# Substitutions in an antibody Fv directed at EthD

The target was the ethyl tert-butyl ether degradation protein EthD from Gammaproteobacteria: MVYARTAFFQGTLTAPERQEFQDYMRAEVVPILQTFPGMQTLQLNFPEVIDPAGPQDLLLMMQHTYADQAAMDAALASERRTLSMHATNKILDKLAILVYHVNFQREALEPSLAK

The starting Fv, with heavy (H:) and light (L:) chains each numbered sequentially, was: VH: QVQLVQSGAEVKKPGSSVKVSCKASGGSFDNHAIIWVRQAPGQGLEWMGRINPLFDTTNYAQKFQGRVTITADKSTTTAYMELSSLRSEDTAVYYCARGGSGGKKFSFADWGQGTLVTVSS VL: DIQMTQSPSTLSASVGDRVTITCRASQSSTLTFAWYQQKPGKAPKLLIYKASNLQSGVPSRFSGSGSGTEFTLTISSLQPDDFATYYCQQRHKTTWTFGQGTKLEIK

This is the structural model for those sequences.
Amino acid sequence: MVYARTAFFQGTLTAPERQEFQDYMRAEVVPILQTFPGMQTLQLNFPEVIDPAGPQDLLLMMQHTYADQAAMDAALASERRTLSMHATNKILDKLAILVYHVNFQREALEPSLAK
Amino acid sequence: QVQLVQSGAEVKKPGSSVKVSCKASGGSFDNHAIIWVRQAPGQGLEWMGRINPLFDTTNYAQKFQGRVTITADKSTTTAYMELSSLRSEDTAVYYCARGGSGGKKFSFADWGQGTLVTVSS
Amino acid sequence: DIQMTQSPSTLSASVGDRVTITCRASQSSTLTFAWYQQKPGKAPKLLIYKASNLQSGVPSRFSGSGSGTEFTLTISSLQPDDFATYYCQQRHKTTWTFGQGTKLEIK
Repeated sequence: MVYARTAFFQGTLTAPERQEFQDYMRAEVVPILQTFPGMQTLQLNFPEVIDPAGPQDLLLMMQHTYADQAAMDAALASERRTLSMHATNKILDKLAILVYHVNFQREALEPSLAK
Repeated sequence: QVQLVQSGAEVKKPGSSVKVSCKASGGSFDNHAIIWVRQAPGQGLEWMGRINPLFDTTNYAQKFQGRVTITADKSTTTAYMELSSLRSEDTAVYYCARGGSGGKKFSFADWGQGTLVTVSS
Repeated sequence: DIQMTQSPSTLSASVGDRVTITCRASQSSTLTFAWYQQKPGKAPKLLIYKASNLQSGVPSRFSGSGSGTEFTLTISSLQPDDFATYYCQQRHKTTWTFGQGTKLEIK
């Protein structure tokens, strides 16, 4: 069972601040995340349009996946996770951004092909 | 669980300086902002400044800019607030408080017991 | 700088009453908005964080709501332990601001 750790970033930012956040995450945080042991994929999802019923303060949904729970737990216990947390906290503190995590058991299913 | 213990009460003369300490124990120190808030007798809470010990970054209320210095010593898990050029209006209880993590990052559940600073001739 | 105005400054009420305290700001962030209770001679106690989230150990009769420029703290059924001064707080940019306080007194 593939496991995914997903971070949801929340904040109310001006357009320049949003650009600053995105640039910082790409330049300073992603390179550290890419060195996590056992990580299979890393995805950054920047919201374009959020339905009126959705969370209007969502800035980023970031997800990384692992082959199983043991691999995910090992990555989260590593010093590389600590480094990424410290790097991320710098921009969160500067721009008043909050983050929370959800760990998922992931099912990846194939779509049916139409004929 | 974190505990914040502040230095004892002080009596100071006008024109002098005071340095109040705030020692954190029982939890992490570096990843949490420390703020300083004062309360004059019968008055409300007034934010003075903050430090993020991890980055050693400080921000001060404009009212206190130039008179207040906030520092942190990670090896002793202690924050300090120094207020110079004291006046009688600076007579107050001075509190330190620690910010939370995650969704609580910008709120303060942990407070020191307060330090009374009395400025009189 | 951003100003926050609490209303009322003083509120007289009886045990069992429902009370509401309001905080208005010219600009505010719901994510940084918090409510505190303070009793004489004591440090402030966190009640509500992120405008509406109840801090651990705080009775469920306390609730917070609001967004944008207006936030409220509600006590659904006032208890004797609730007579105190209440403060709102937020962060705007790098500045933290407390409201001026609302003293809740026994009628």

No assay was performed, and every structure and effect on binding described here was predicted by a model.

1. Introducing H:His32Phe + H:Leu54Phe + H:Phe55Leu + H:Gly99Ala was predicted to raise binding, and this became the working design. In CDR-H2, H:Phe55 had rested against target Asn89 and Lys90, whereas the smaller leucine met Asn89 and Asp93. H:Phe54 only grazed target His86, against which leucine had packed, and H:32 and H:99 made no lasting contact before or after. H:Lys105 gained a hydrogen bond to the backbone of target Ile97 but left Leu92 and Asp93, while L:Arg91 lost its bond to the backbone of target Lys94. No single substitution could be credited.

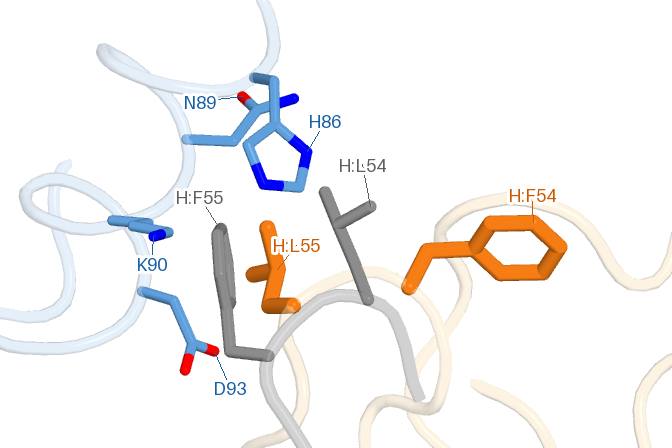
H:Phe55Leu and H:Leu54Phe beside target His86, Asn89, Lys90 and Asp93, with old side chains gray, new ones orange and target residues blue. Only one of the repeated predictions is pictured each time, with dashes for its possible hydrogen bonds; the text goes by what most predictions agree on, which may be fewer bonds.

2. The H:Leu55Ile + H:Phe106Asp + L:Ser28Ala variant, modelled with the target, appeared a far weaker binder and was set aside. It could not be placed reliably, so its contacts were unknown. H:Phe106 in CDR-H3 had covered target Ala96, Ile97 and Leu98, and a carboxylate would plausibly be costly to bury on that nonpolar patch. The altered branching at H:55, or the loss of a serine that had brushed target Thr12, may also have contributed.

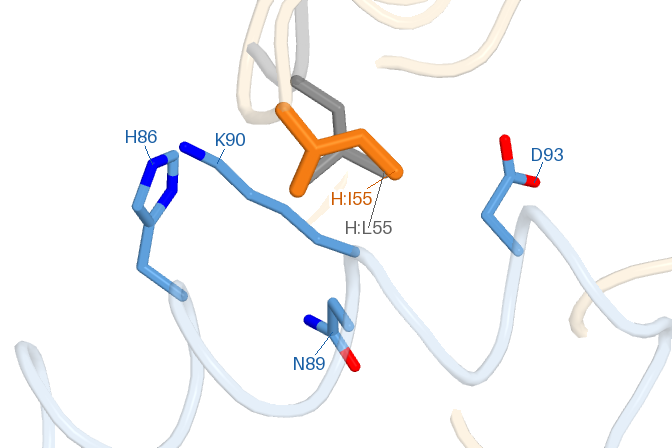
H:Leu55Ile with target His86, Asn89, Lys90 and Asp93.

3. Owing to H:Gly103Ser + H:Lys105Glu + L:Thr94Tyr, the predicted complex weakened greatly, and the working design stood. No dependable binding geometry emerged. H:Lys105 had bonded to the backbone of target Ile97 and lain against Leu98; glutamate reversed its charge and offered no side-chain hydrogen-bond donor. That was one possible cause, although the other substitutions added bulk where the binder had skimmed target Leu98 and Lys94.

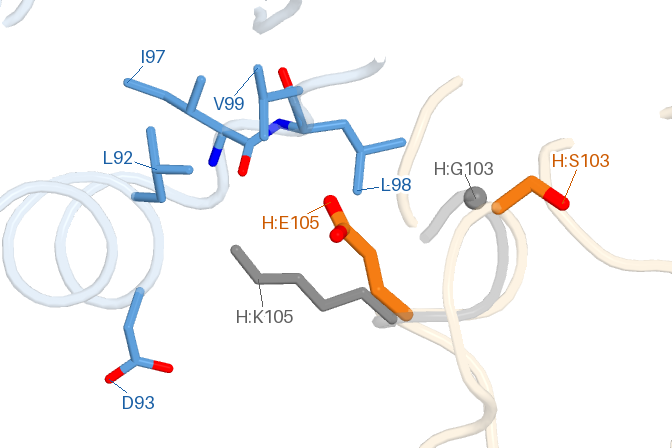
H:Lys105Glu and H:Gly103Ser, overlaid on the earlier design's pose, with target Leu92, Asp93, Ile97, Leu98 and Val99.

4. The H:Ala33Val + H:Gly103Pro + H:Lys104Ser variant was predicted to gain affinity and became the working design. H:Val33 just reached target Asp93, H:Pro103 touched target Leu98 as lightly as glycine had, and H:104 remained out of steady contact. The clearer gains lay in CDR-L3, where L:Lys93 formed a salt bridge with target Glu17 and L:Thr94 settled against target Lys94. Meanwhile H:Lys105 lost its backbone hydrogen bond. Proline may have stiffened CDR-H3 favorably, but its effect was not isolated.

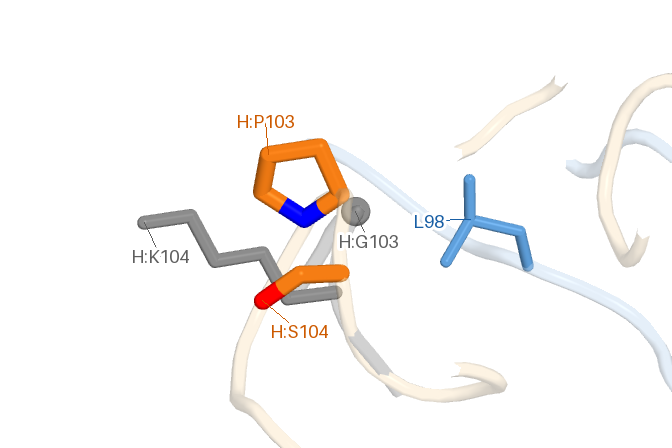
H:Gly103Pro and H:Lys104Ser with target Leu98.

5. Relative to the working design, H:Phe106Asn did not appreciably alter the computed association, and it was not retained. Phenylalanine had packed against target Ala96, Ile97 and Leu98, whereas asparagine only brushed Ala96 and Leu98. Elsewhere, L:Leu31 gained contact with target Asp57. Despite its contacts, the aromatic ring thus seemed replaceable by a small, neutral amide.

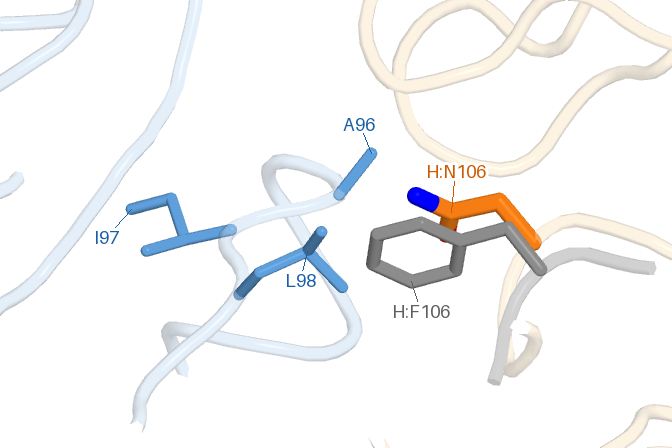
H:Phe106Asn beside target Ala96, Ile97 and Leu98.

6. For H:Thr57Tyr + H:Gly102Phe + H:Pro103Tyr + H:Phe106Gln, the prediction was much weaker binding, and the design was dropped. The model found no trustworthy arrangement of the complex. Aromatic rings had replaced small residues at the fringes of target Asp93 (H:57) and Leu98 (H:102 and H:103). Since H:106 had tolerated an amide, crowding or a distorted loop seemed a likelier explanation than glutamine alone.

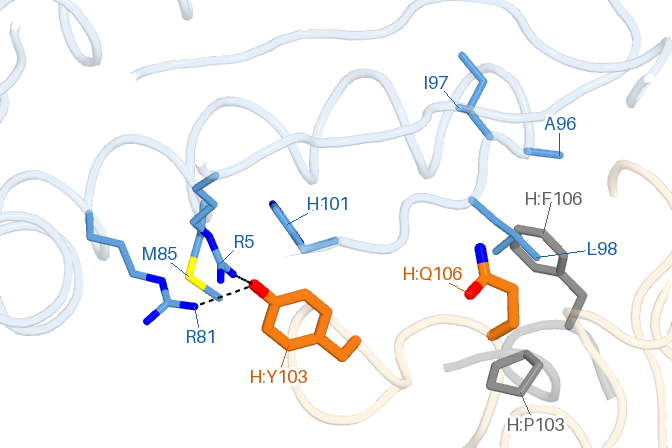
H:Phe106Gln and H:Pro103Tyr with target Arg5, Arg81, Met85, Ala96, Ile97, Leu98 and His101.

7. Introducing H:Asn52Arg was predicted to lower binding, so asparagine stayed. It had made only glancing contact with target Asp93, whereas arginine packed against that residue and formed a salt bridge. H:Lys105 also recovered its backbone bond. However, H:Leu55, L:Leu31 and L:Arg91 lost their packing against target Asp93, Gly11 and Ala96, respectively. With H:Arg50 and L:Arg91 already paired to the same carboxylate, another arginine may have disturbed more than it added.

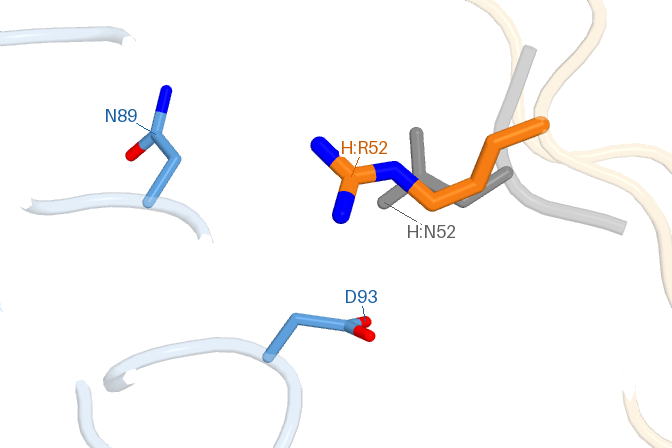
H:Asn52Arg beside target Asn89 and Asp93.

8. The H:Leu55Ile + L:Leu31Ala + L:Lys93Asp + L:Thr94Phe variant, modelled in the complex, was seemingly a weaker binder and was not kept. Isoleucine preserved the contacts that H:Leu55 by then made with target Asn89, Lys90 and Asp93, and L:Phe94 reached target Asp93 as well as Lys94. Shortening L:Leu31, however, removed packing against target Gln10, Gly11 and Leu98, and charge reversal at L:93 abolished the salt bridge to target Glu17. These losses may have contributed, as may repulsion between the new aspartate and that glutamate.

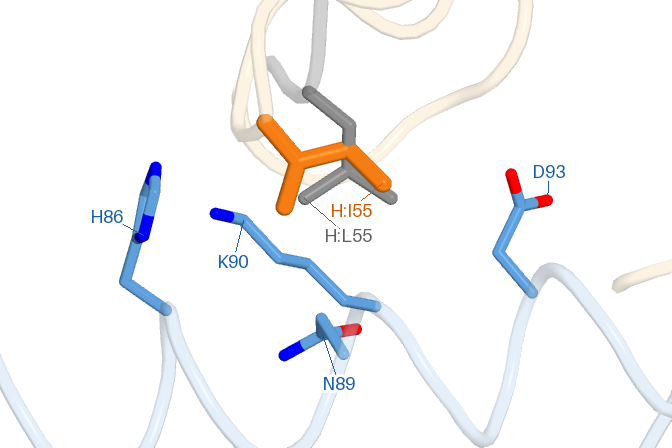
H:Leu55Ile among target His86, Asn89, Lys90 and Asp93.

9. With L:Thr32Asn, the predicted complex stayed about as stable as before, and the working design was unchanged. Threonine had made no persistent contact, while asparagine came just within reach of target Ala96. L:Lys93 additionally met target Leu95. These peripheral contacts apparently counted for little.

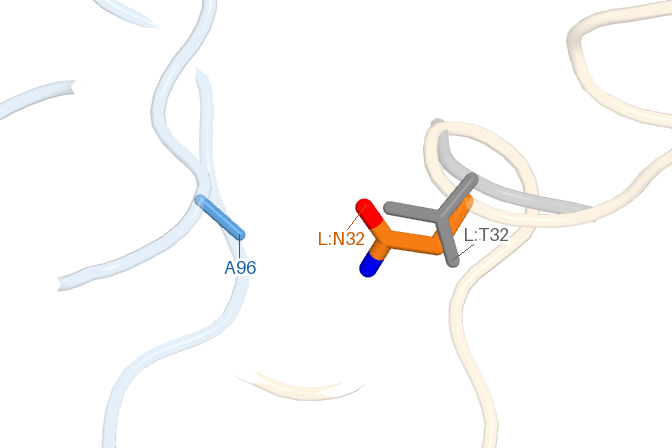
L:Thr32Asn beside target Ala96.

10. The H:Phe106Arg variant was predicted to lose much of its affinity and was discarded. No reliable placement was obtained, but here the loss belonged to one substitution. A long, charged side chain presumably suited target Ala96, Ile97 and Leu98 poorly. Given the tolerance for asparagine, the arrival of arginine seemed to matter more than the departure of the ring, and a penalty for charge would also fit the aspartate in design 2.

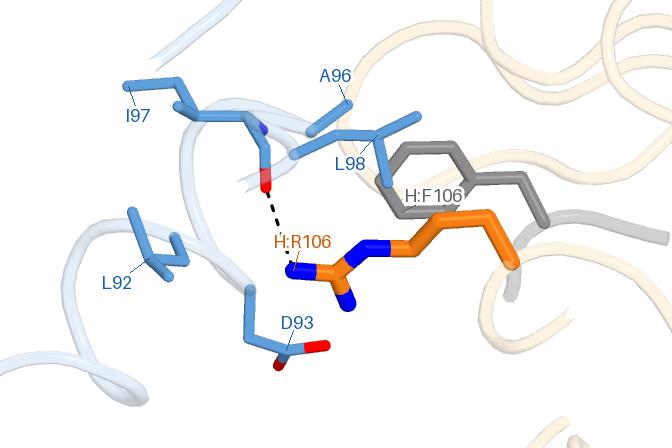
H:Phe106Arg with target Leu92, Asp93, Ala96, Ile97 and Leu98.

11. Relative to the working design, L:Ser28Arg + L:Ser29Thr + L:Leu31Asp left the computed association about the same and was not adopted. L:Arg28 skimmed target Thr12 and Thr14, while L:29 lost its slight contact with Thr12. L:Asp31 gave up leucine's packing and sat near the like charge of target Asp57. The L:Lys93 bridge to target Glu17 and the L:Thr94 contact with target Lys94 also disappeared. In possible compensation, L:Lys50 paired with target Asp57, and H:Phe54 and H:Leu55 met target Met85 and His86, respectively. The L:31 and L:93 contacts lost in design 8 therefore did not appear indispensable.

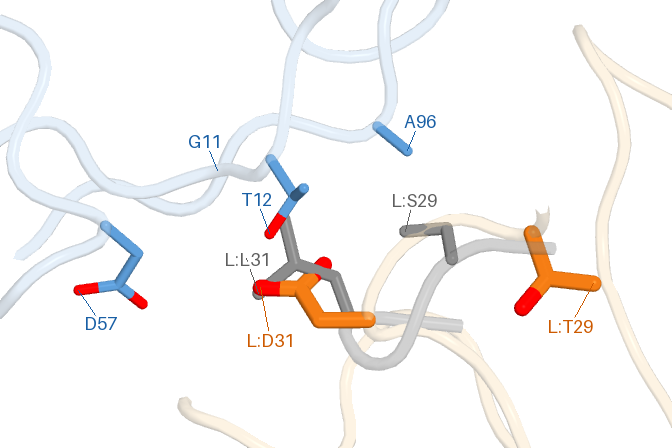
L:Leu31Asp and L:Ser29Thr, with the old binder overlaid on the new pose, near target Gly11, Thr12, Asp57 and Ala96.

12. For L:Trp96Ser, the prediction was improved binding, and this became the working design. Neither residue at this CDR-L3 position made steady contact with the target. H:Lys105 regained its hydrogen bond to the backbone of target Ile97, while L:Arg91 lost its packing against target Ala96. Both shifts had also occurred in design 7, so the contacts did not explain the gain. Removing the bulky indole may have let neighboring loops settle differently.

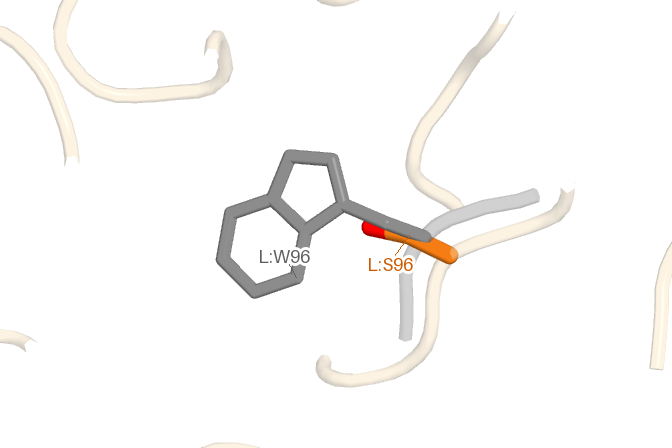
L:Trp96Ser, with no target residue near enough to be drawn.

13. Introducing H:Arg50Leu + H:Phe54Met + H:Gly102Leu + H:Lys105His was predicted to lower binding sharply, and the design was rejected. Its position on the target was uncertain. Leucine could not preserve the H:Arg50 salt bridge to target Asp93, and histidine lacked the reach and dependable charge of H:Lys105 beside target Ile97 and Leu98. Either could have mattered, although neither was separated from the substitutions bordering target His86 and Leu98.

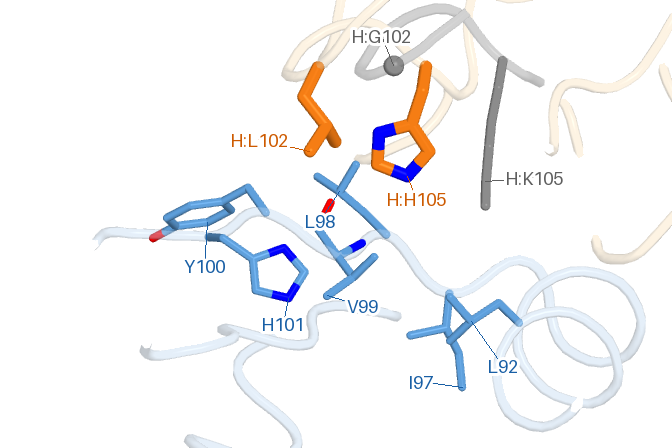
H:Lys105His and H:Gly102Leu with target Leu92 and Ile97 through His101.

14. The H:Asn31Asp + H:Ser101Asp + L:Phe33Leu variant, modelled with the target, seemed little different as a binder and was not carried forward. None of these positions engaged the target steadily before or after substitution, which was consistent with the neutral result.

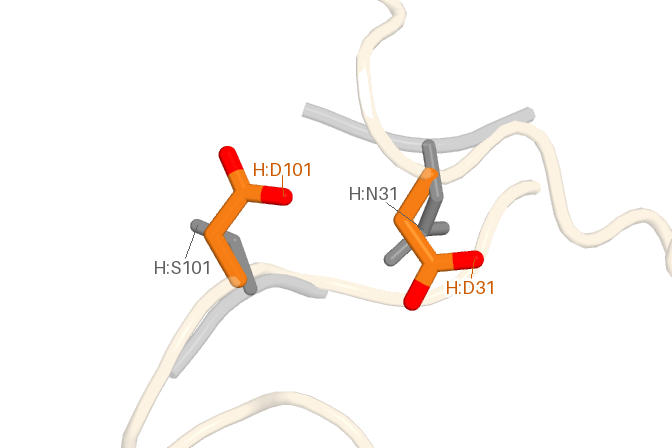
H:Asn31Asp and H:Ser101Asp, with no target residue close enough to be shown.

Design 12 was the best overall, with predicted binding far better than at the start and an interface modelled with moderate confidence. It carried H:His32Phe + H:Ala33Val + H:Leu54Phe + H:Phe55Leu + H:Gly99Ala + H:Gly103Pro + H:Lys104Ser + L:Trp96Ser.

Its sequence was: VH: QVQLVQSGAEVKKPGSSVKVSCKASGGSFDNFVIIWVRQAPGQGLEWMGRINPFLDTTNYAQKFQGRVTITADKSTTTAYMELSSLRSEDTAVYYCARAGSGPSKFSFADWGQGTLVTVSS VL: DIQMTQSPSTLSASVGDRVTITCRASQSSTLTFAWYQQKPGKAPKLLIYKASNLQSGVPSRFSGSGSGTEFTLTISSLQPDDFATYYCQQRHKTTSTFGQGTKLEIK

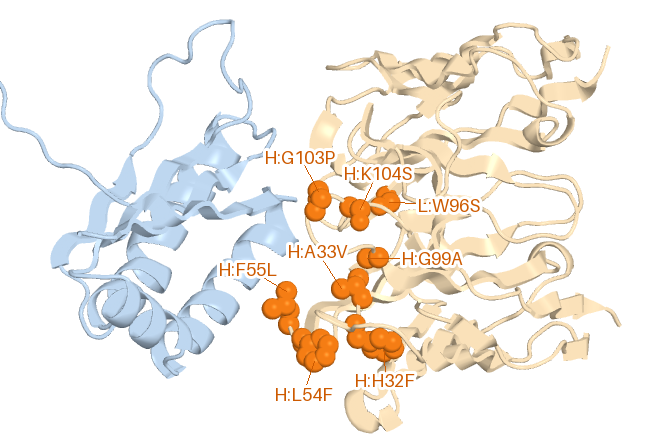
The whole final complex, with the target pale blue, the binder pale orange and side chains that differ from the start as orange spheres.

The predictions favored a binder that combined charge pairing at target Asp93 with coverage of the nonpolar stretch from Ala96 to Leu98. Arginines at H:50 and L:91 supplied the salt bridges, and aliphatic H:Leu55 lay along the target helix at Asn89, Lys90 and Asp93. H:Phe106, H:Lys105, L:Leu31 and L:Lys50 gathered around target Leu98, with H:Lys105 also bonding to the backbone of target Ile97. H:106 accepted either phenylalanine or neutral asparagine. At the edge, L:Lys93 paired with target Glu17 and L:Thr94 met target Lys94, although these contacts seemed exchangeable for others.

The predictions disfavored charge at H:106, most clearly arginine, and an extra arginine at H:52. On the less certain evidence of combined substitutions, they also argued against replacing H:Arg50 or H:Lys105, placing an acid at L:93, or adding bulky residues at H:102 and H:103. Positions outside the contact surface mattered too, as a small serine was favored over tryptophan at L:96.